# Editing a minibinder against a DUF7718 protein

The target is a DUF7718 domain-containing protein from unclassified Elusimicrobiota.

Target sequence: MKEIAYFRIIDYQNRIRVRFLTFKGRVTEFLIQYETTIGDKWHPVVRYDTSHNRVHRDLLFRNGTKTKEFYGFKDFGSALTFALEDLVSNWKNYFQTFEEVKK

Starting binder: NVIEELKSLLDQIQKVEIIIEIIEEALKMASGDDSEEAYSKIREKQQEKLQDLMRKVHKLLKENQ

The predicted pose of the binder on its target:
């Protein structure tokens, strides 16, 4: 079993946290999280992960609440690709929603 | 119009390239074991998407010569 973990920097205020695990040539676990900095602290905004033995997305909001959506992927490699495509494409929209909920 | 379509295709290419960079960093860390196979399969799918987008750019430019 092999784990990798690192950050993909978007800009000085935004990054994607990446953690992958593989076993026998297959992705067995992952966490991919868009994070933004506010007041010199990093805040999670969107997280895709496998912590409940299923792929799910957490939307985290500035007021401390969150929502959770589960996905029915059987192949975590495909789920990982989906999560990467969503975060790379949509992090700005996710940031807007994160900010709006404080209202 | 052609300019808006070209901008959209180039934006999509940039996004696919970012994903490929993420996977390539994973490949660099995974060297020498069967983890490479998992990440290589993901990279291959993204490279195919990139080539499809490049073909669309070429077609757009050819049609507007």
């Amino acid at each position: 079993m092999k784990e990798i973990a690192y950050f993909r920097i978007i800009d000085y205020q935004n990054r994607i946290r990446v953690r992958f695990l593989t076993f026998k040539g297959r992705v067995t676990e992952f966490l991919i999280q868009y994070e933004t900095t506010i007041g010199d602290k990093w805040h999670p905004v969107v997280r895709y992960d496998t912590s409940h033995n299923r792929v799910h997305r957490d939307l985290l909001f500035r007021n401390g609440t969150k929502t959770k959506e589960f996905y029915g992927f059987k192949d975590f490699g495909s789920a990982l690709t989906f999560a990467l495509e969503d975060l790379v494409s949509n992090w700005k929209n996710y940031f807007q929603t994160f900010e709006e909920v404080k209202k | 119009n052609v300019i808006e379509e070209l901008k959209s295709l180039l934006d999509q290419i940039q996004k696919v390239e970012i994903i490929i960079e993420i996977i390539e960093e994973a490949l660099k860390m995974a060297s020498g074991d069967d983890s490479e196979e998992a990440y290589s399969k993901i990279r291959e799918k993204q490279q195919e998407k990139l080539q499809d987008l490049m073909r669309k750019v070429h077609k757009l430019l050819k049609e507007n010569q």

Every structure and binding outcome here is a computed prediction, with no measurement behind it.

1. Introduced into this binder, I to L at position 42 and M to E at position 54 are predicted to be neutral for binding. I42 grazes the target's V27, G77, L80 and T81, while L42 rests on G77. Position 54 makes no lasting target contact either way. Neither edit is kept.

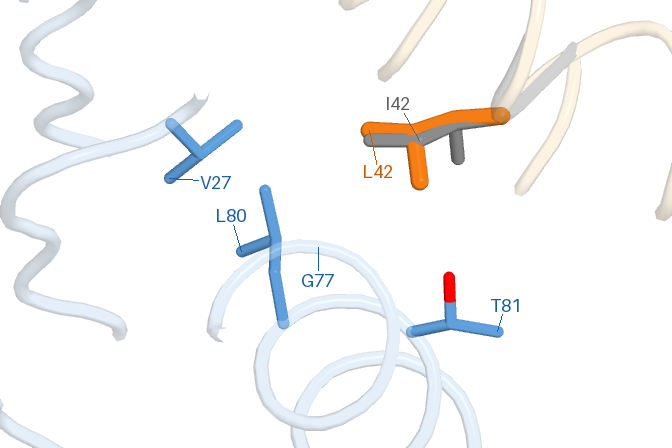
I to L at position 42 beside target V27, G77, L80 and T81, with the old side chain gray, the new one orange and target residues blue. Throughout, dashed lines are the polar contacts of just the one model drawn; the text follows the consensus of the predictions, so the two can differ.

2. Against the best design so far, H to Y at position 58 likely ties on predicted binding. Neither ring engages the target steadily, which may explain the tie, although binder A38 loses touch with target G25. The edit is dropped.

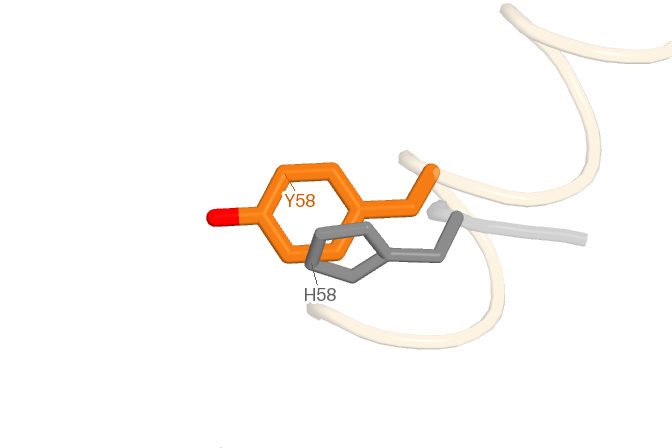
H to Y at position 58, with no target residue near enough to draw.

3. The candidate with E to R at position 25 and M to Y at position 29 performs worse in the model. Position 25 still leans on target Y6. M29 lies against target I4 and Y6 and makes a backbone hydrogen bond with K2, whereas Y29 keeps only I4. Flexible methionine may fit better than a rigid ring, but either edit could be responsible.

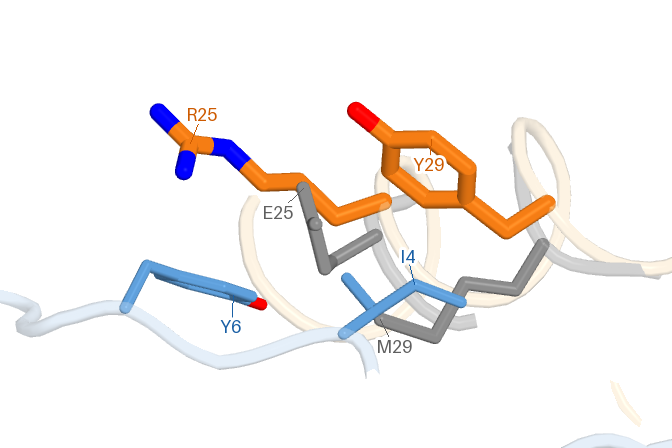
M to Y at position 29 and E to R at position 25 near target I4 and Y6, with the old binder overlaid on the new pose.

4. From what the model says, I to W at position 19 with I to Y at position 23 likely diminishes binding sharply. I19 sits against L84, E85 and V88 on a target helix, and I23 brushes target Y6, F20 and L84. The edited binder cannot be placed reliably, perhaps because two bulky rings on its first helix crowd the interface.

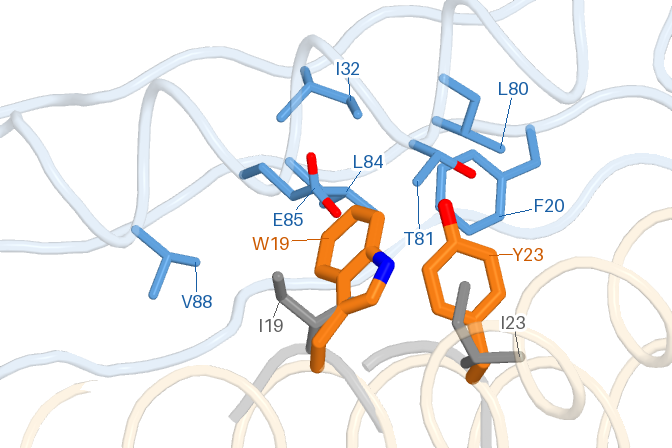
I to W at position 19 and I to Y at position 23, overlaid on the earlier pose near target F20, L80, L84, E85 and V88.

5. With K to A at position 15 and I to L at position 42, the binder is a weaker predicted hit. K15 lies along target V88 and S89, which the short alanine hardly reaches, and L42 again meets target G77. Binder I19 loses target V88, while binder I22 gains target V18. Thinner packing around V88 is a possible cause.

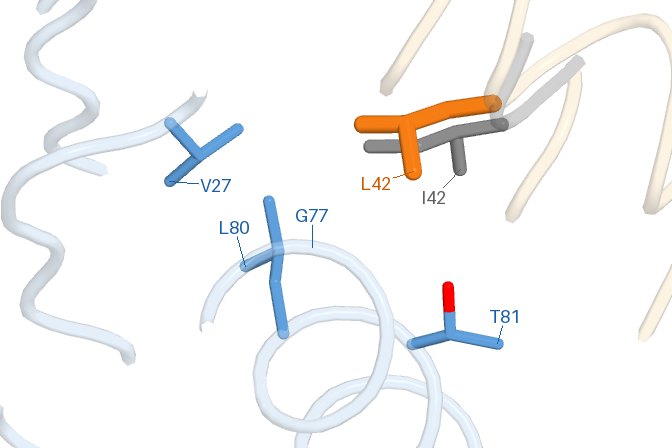
I to L at position 42 among target V27, G77, L80 and T81.

6. E to A at position 21 with I to V at position 22 is a probable impairment in the model. A21 touches target R8 but cannot form glutamate's salt bridge to it. V22 gives up target R8 and a backbone hydrogen bond with Y6, settling among the hydrophobic V18, F20, L80 and L84. The binder shifts, making new contacts but losing those from its M29, D33 and D34 to target Y6, K2 and K24, respectively. The two edits' effects cannot be separated.

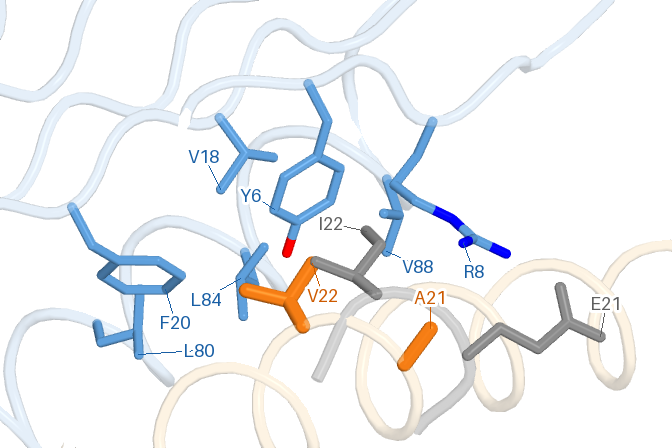
I to V at position 22 and E to A at position 21 near target Y6, R8, V18, F20, L80 and L84.

7. Introduced together, I to Y at position 42 and K to N at position 49 are a predicted setback for binding. K49, on the binder's second helix, forms a salt bridge with target E85. Neither new residue holds on to the target, and the binder adopts a different pose. The lost charge pair, the added bulk or both may be to blame.

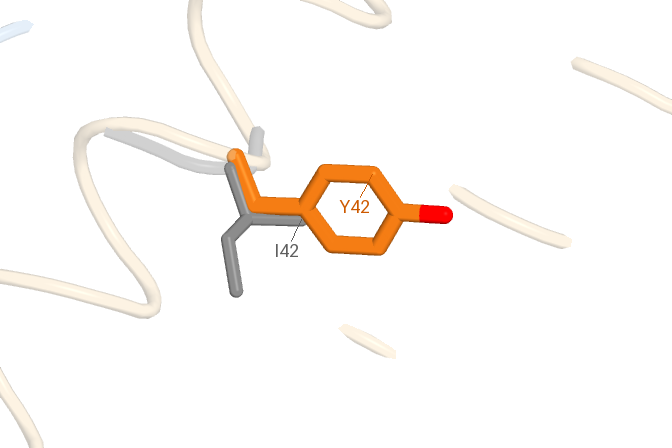
I to Y at position 42, with the old binder overlaid on the new pose and no target residue near enough to draw.

8. Against the best design so far, still the starting one, D to E at position 33 with I to M at position 42 likely loses on predicted binding. D33, in the binder's loop, forms a salt bridge with target K2 that the longer E33 misses despite having the same charge. M42 reaches target L80, but binder A38 leaves target G25. The losses may outweigh the gain.

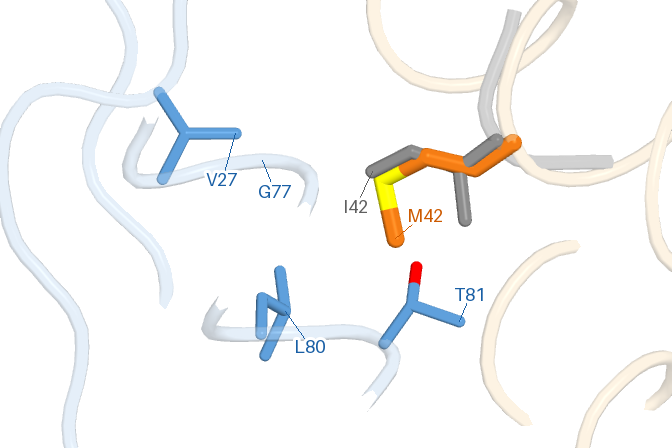
I to M at position 42 beside target V27, G77, L80 and T81.

9. The candidate with E to Q at position 25 and I to L at position 42 performs better in the model, and both edits carry forward. Q25 keeps its place against target Y6 while shedding a negative charge, and L42 rests on target G77. A neutral amide may suit the aromatic neighbor better. The tie with L42 in candidate 1 points toward Q25, though no candidate isolates it.

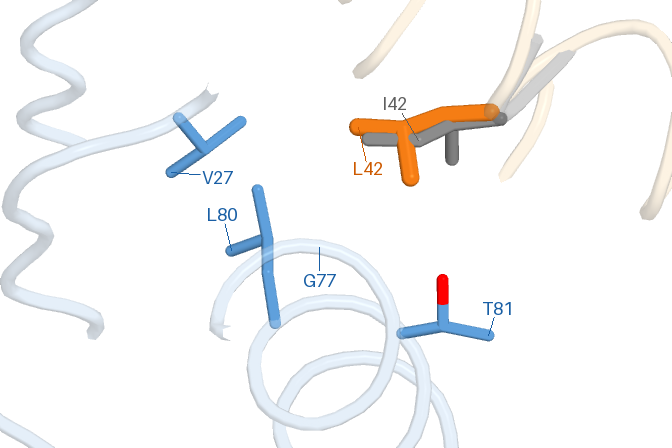
I to L at position 42 with target V27, G77, L80 and T81.

10. According to the model, E to D at position 21 likely has no effect on binding. The shorter acid preserves the salt bridge with target R8, so charge may matter more than reach here. Binder S31 also gains a hydrogen bond to target K2, without evident benefit. E21 stays.

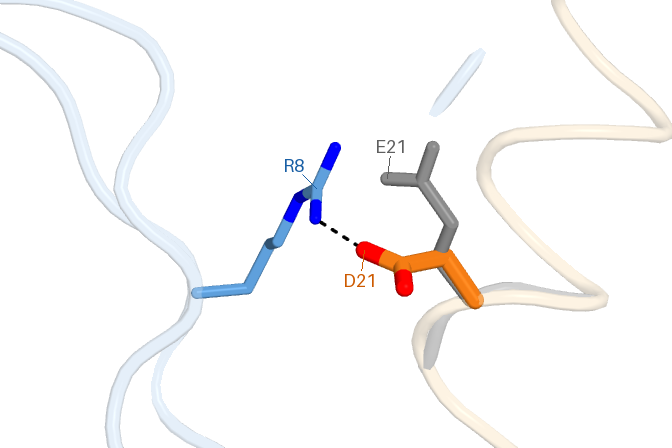
E to D at position 21 beside target R8.

11. With Q to E at position 25 and S to I at position 35, the binder is a far weaker predicted hit. Serine's hydrogen bond to target T22 gives way to simple packing, as isoleucine has no hydroxyl. E25 still touches target Y6, and binder L42 loses target G77. Both the missing hydrogen bond and the restored charge could contribute.

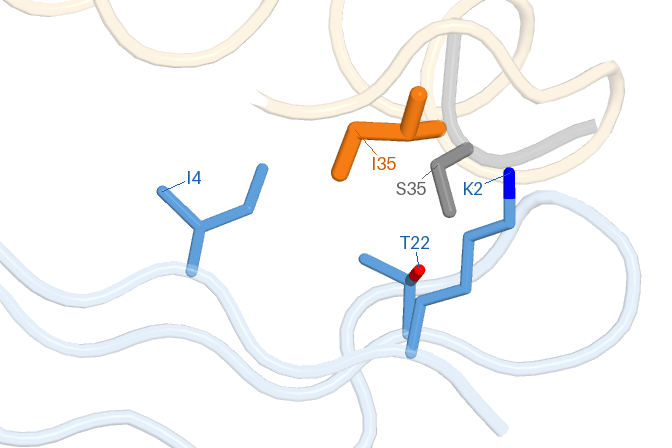
S to I at position 35 near target K2, I4 and T22.

12. I to V at position 19 is a probable improvement in the model, and it is kept. Valine retains isoleucine's contacts with target L84, E85 and V88, while binder L42 now also presses on target L80 and T81. Trimming one carbon may let the binder settle more snugly against this target helix.

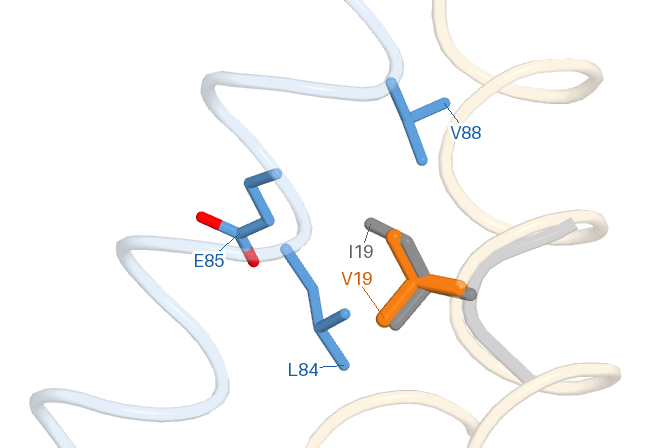
I to V at position 19 beside target L84, E85 and V88.

13. Introduced into this binder, K to A at position 15 and E to K at position 17 are a predicted improvement, and both carry forward. A15 only skims target E85, V88 and S89, where lysine rests on the latter two, and position 17 has no steady partner before or after. Binder E21, A38 and Q46 gain packing against target R8, T22 and T81, respectively. Meanwhile, binder V19 loses target V88, and binder L42 loses target L80 and T81. These mixed changes do not explain the gain, and candidate 5 cautions against crediting alanine alone.

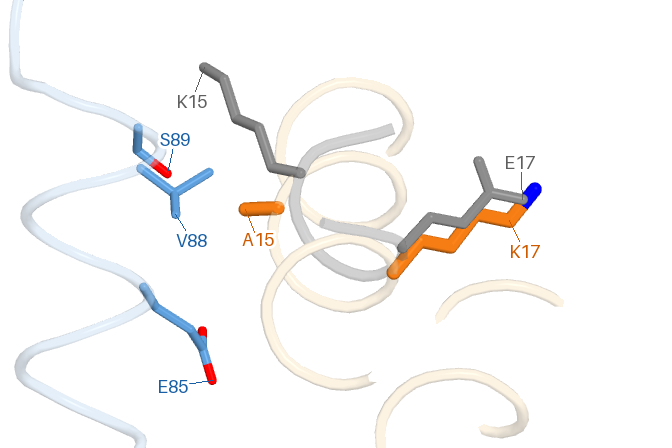
K to A at position 15 and E to K at position 17, with target E85, V88 and S89.

14. Against the best design so far, M to Y at position 29 likely loses on predicted binding. Methionine spans I4 and Y6 on a target strand, but tyrosine keeps only I4, as in candidate 3. Binder I22 picks up target V18. This time the edit stands alone, supporting the idea that a flexible chain fits this surface better.

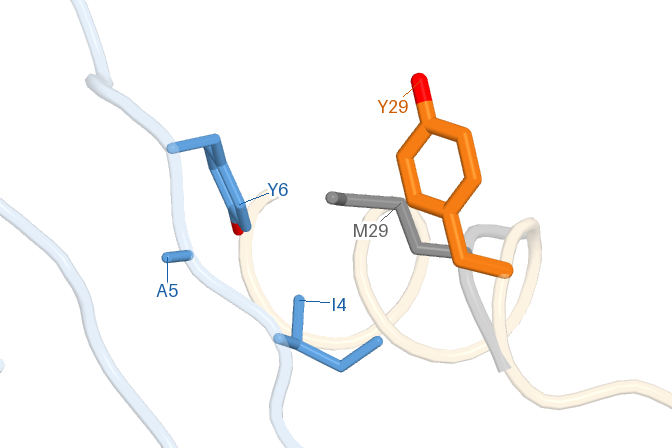
M to Y at position 29 beside target I4, A5 and Y6.

15. The candidate with I to V at position 18 and E to Y at position 21 performs far worse in the model. Position 18 still meets target V88, and Y21 lies against target R8 without glutamate's salt bridge. Together with candidates 6 and 10, this suggests that R8 prefers an acidic partner, although the smaller V18 may also cost something.

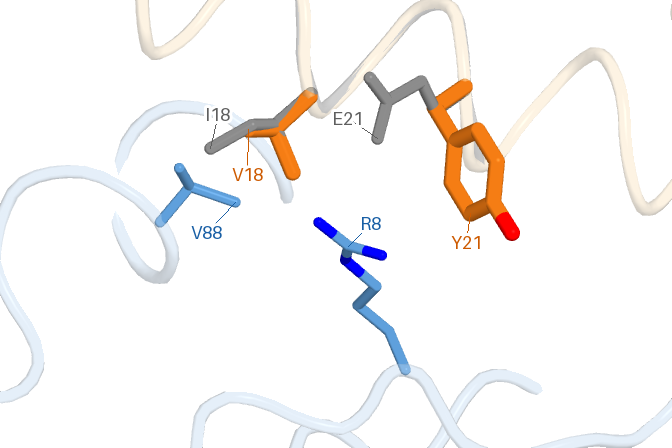
I to V at position 18 and E to Y at position 21 near target R8 and V88.

16. From what the model says, E to Q at position 37 with Y to R at position 39 likely diminishes binding greatly. Position 37 stays against target G25. Y39 covers target I4, F20 and T22, whereas R39 scarcely reaches I4. Among other rearrangements, binder I22 loses its backbone hydrogen bond with target Y6. Charged arginine is plausibly a poor substitute for a ring on this largely hydrophobic patch.

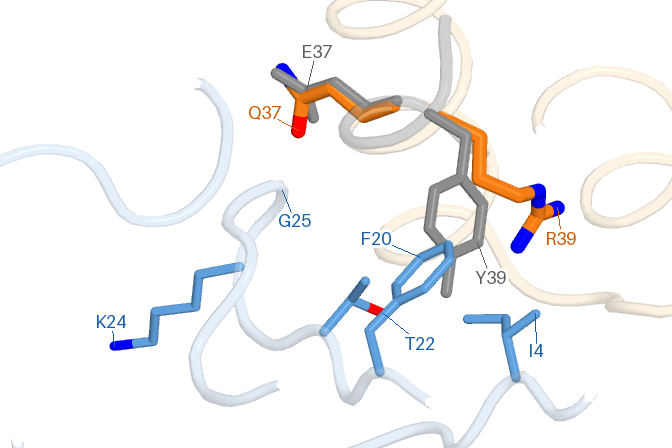
Y to R at position 39 and E to Q at position 37 near target I4, F20, T22, K24 and G25.

17. With I to L at position 22 and D to N at position 34, the binder is a far weaker predicted hit. I22 nestles against target R8, F20 and L84 and makes the backbone hydrogen bond with Y6, while D34 rests on target K24. The candidate has no reliable pose, so contacts cannot show whether the altered branching or the lost charge is responsible.

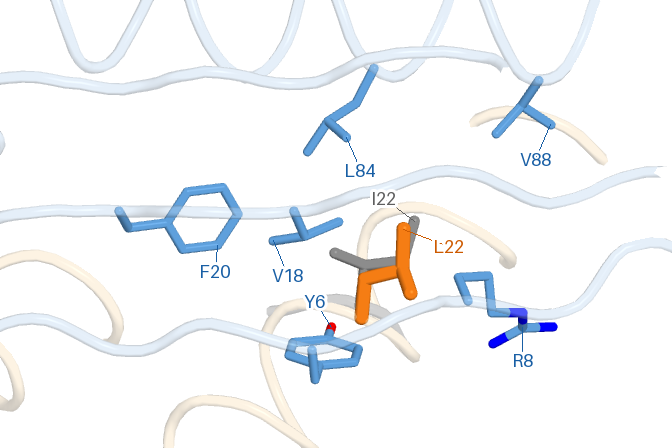
I to L at position 22, overlaid on the earlier pose near target Y6, R8, V18, F20, L84 and V88.

The best design overall is candidate 13, which carries A15, K17, V19, Q25 and L42. It is predicted to bind far better than the starting design, and its interface is modeled with confidence.

Final binder: NVIEELKSLLDQIQAVKIVIEIIEQALKMASGDDSEEAYSKLREKQQEKLQDLMRKVHKLLKENQ

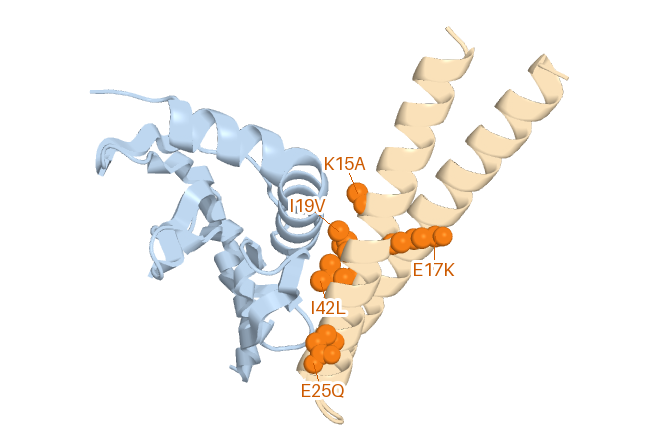
The final complex, with the target pale blue, the binder pale orange and side chains that differ from the start as orange spheres.

On the binder's first helix, the predictions favor modest hydrophobic side chains: I18 against target V88, V19 against target L84 and E85, and I22 between target R8, F20 and L84. Along the target's strand, they favor an acid at binder position 21 to pair with R8, a flexible methionine at 29 to span I4 and Y6, and possibly a neutral glutamine at 25 beside Y6.

On the second helix, the favored designs keep a hydroxyl at 35 near target T22, an aromatic ring at 39 over target I4, F20 and T22, and leucine at 42 against target G77. Binder Q46 and K49 give target E85 a hydrogen bond and a salt bridge, and binder K45 hydrogen-bonds to target S78.

The predictions disfavor tyrosine at binder position 29. They also count against large rings at 19 and 23, arginine at 39, replacing I22, and removing the charged partners of target R8 and E85, though these warnings come from paired edits and are less certain.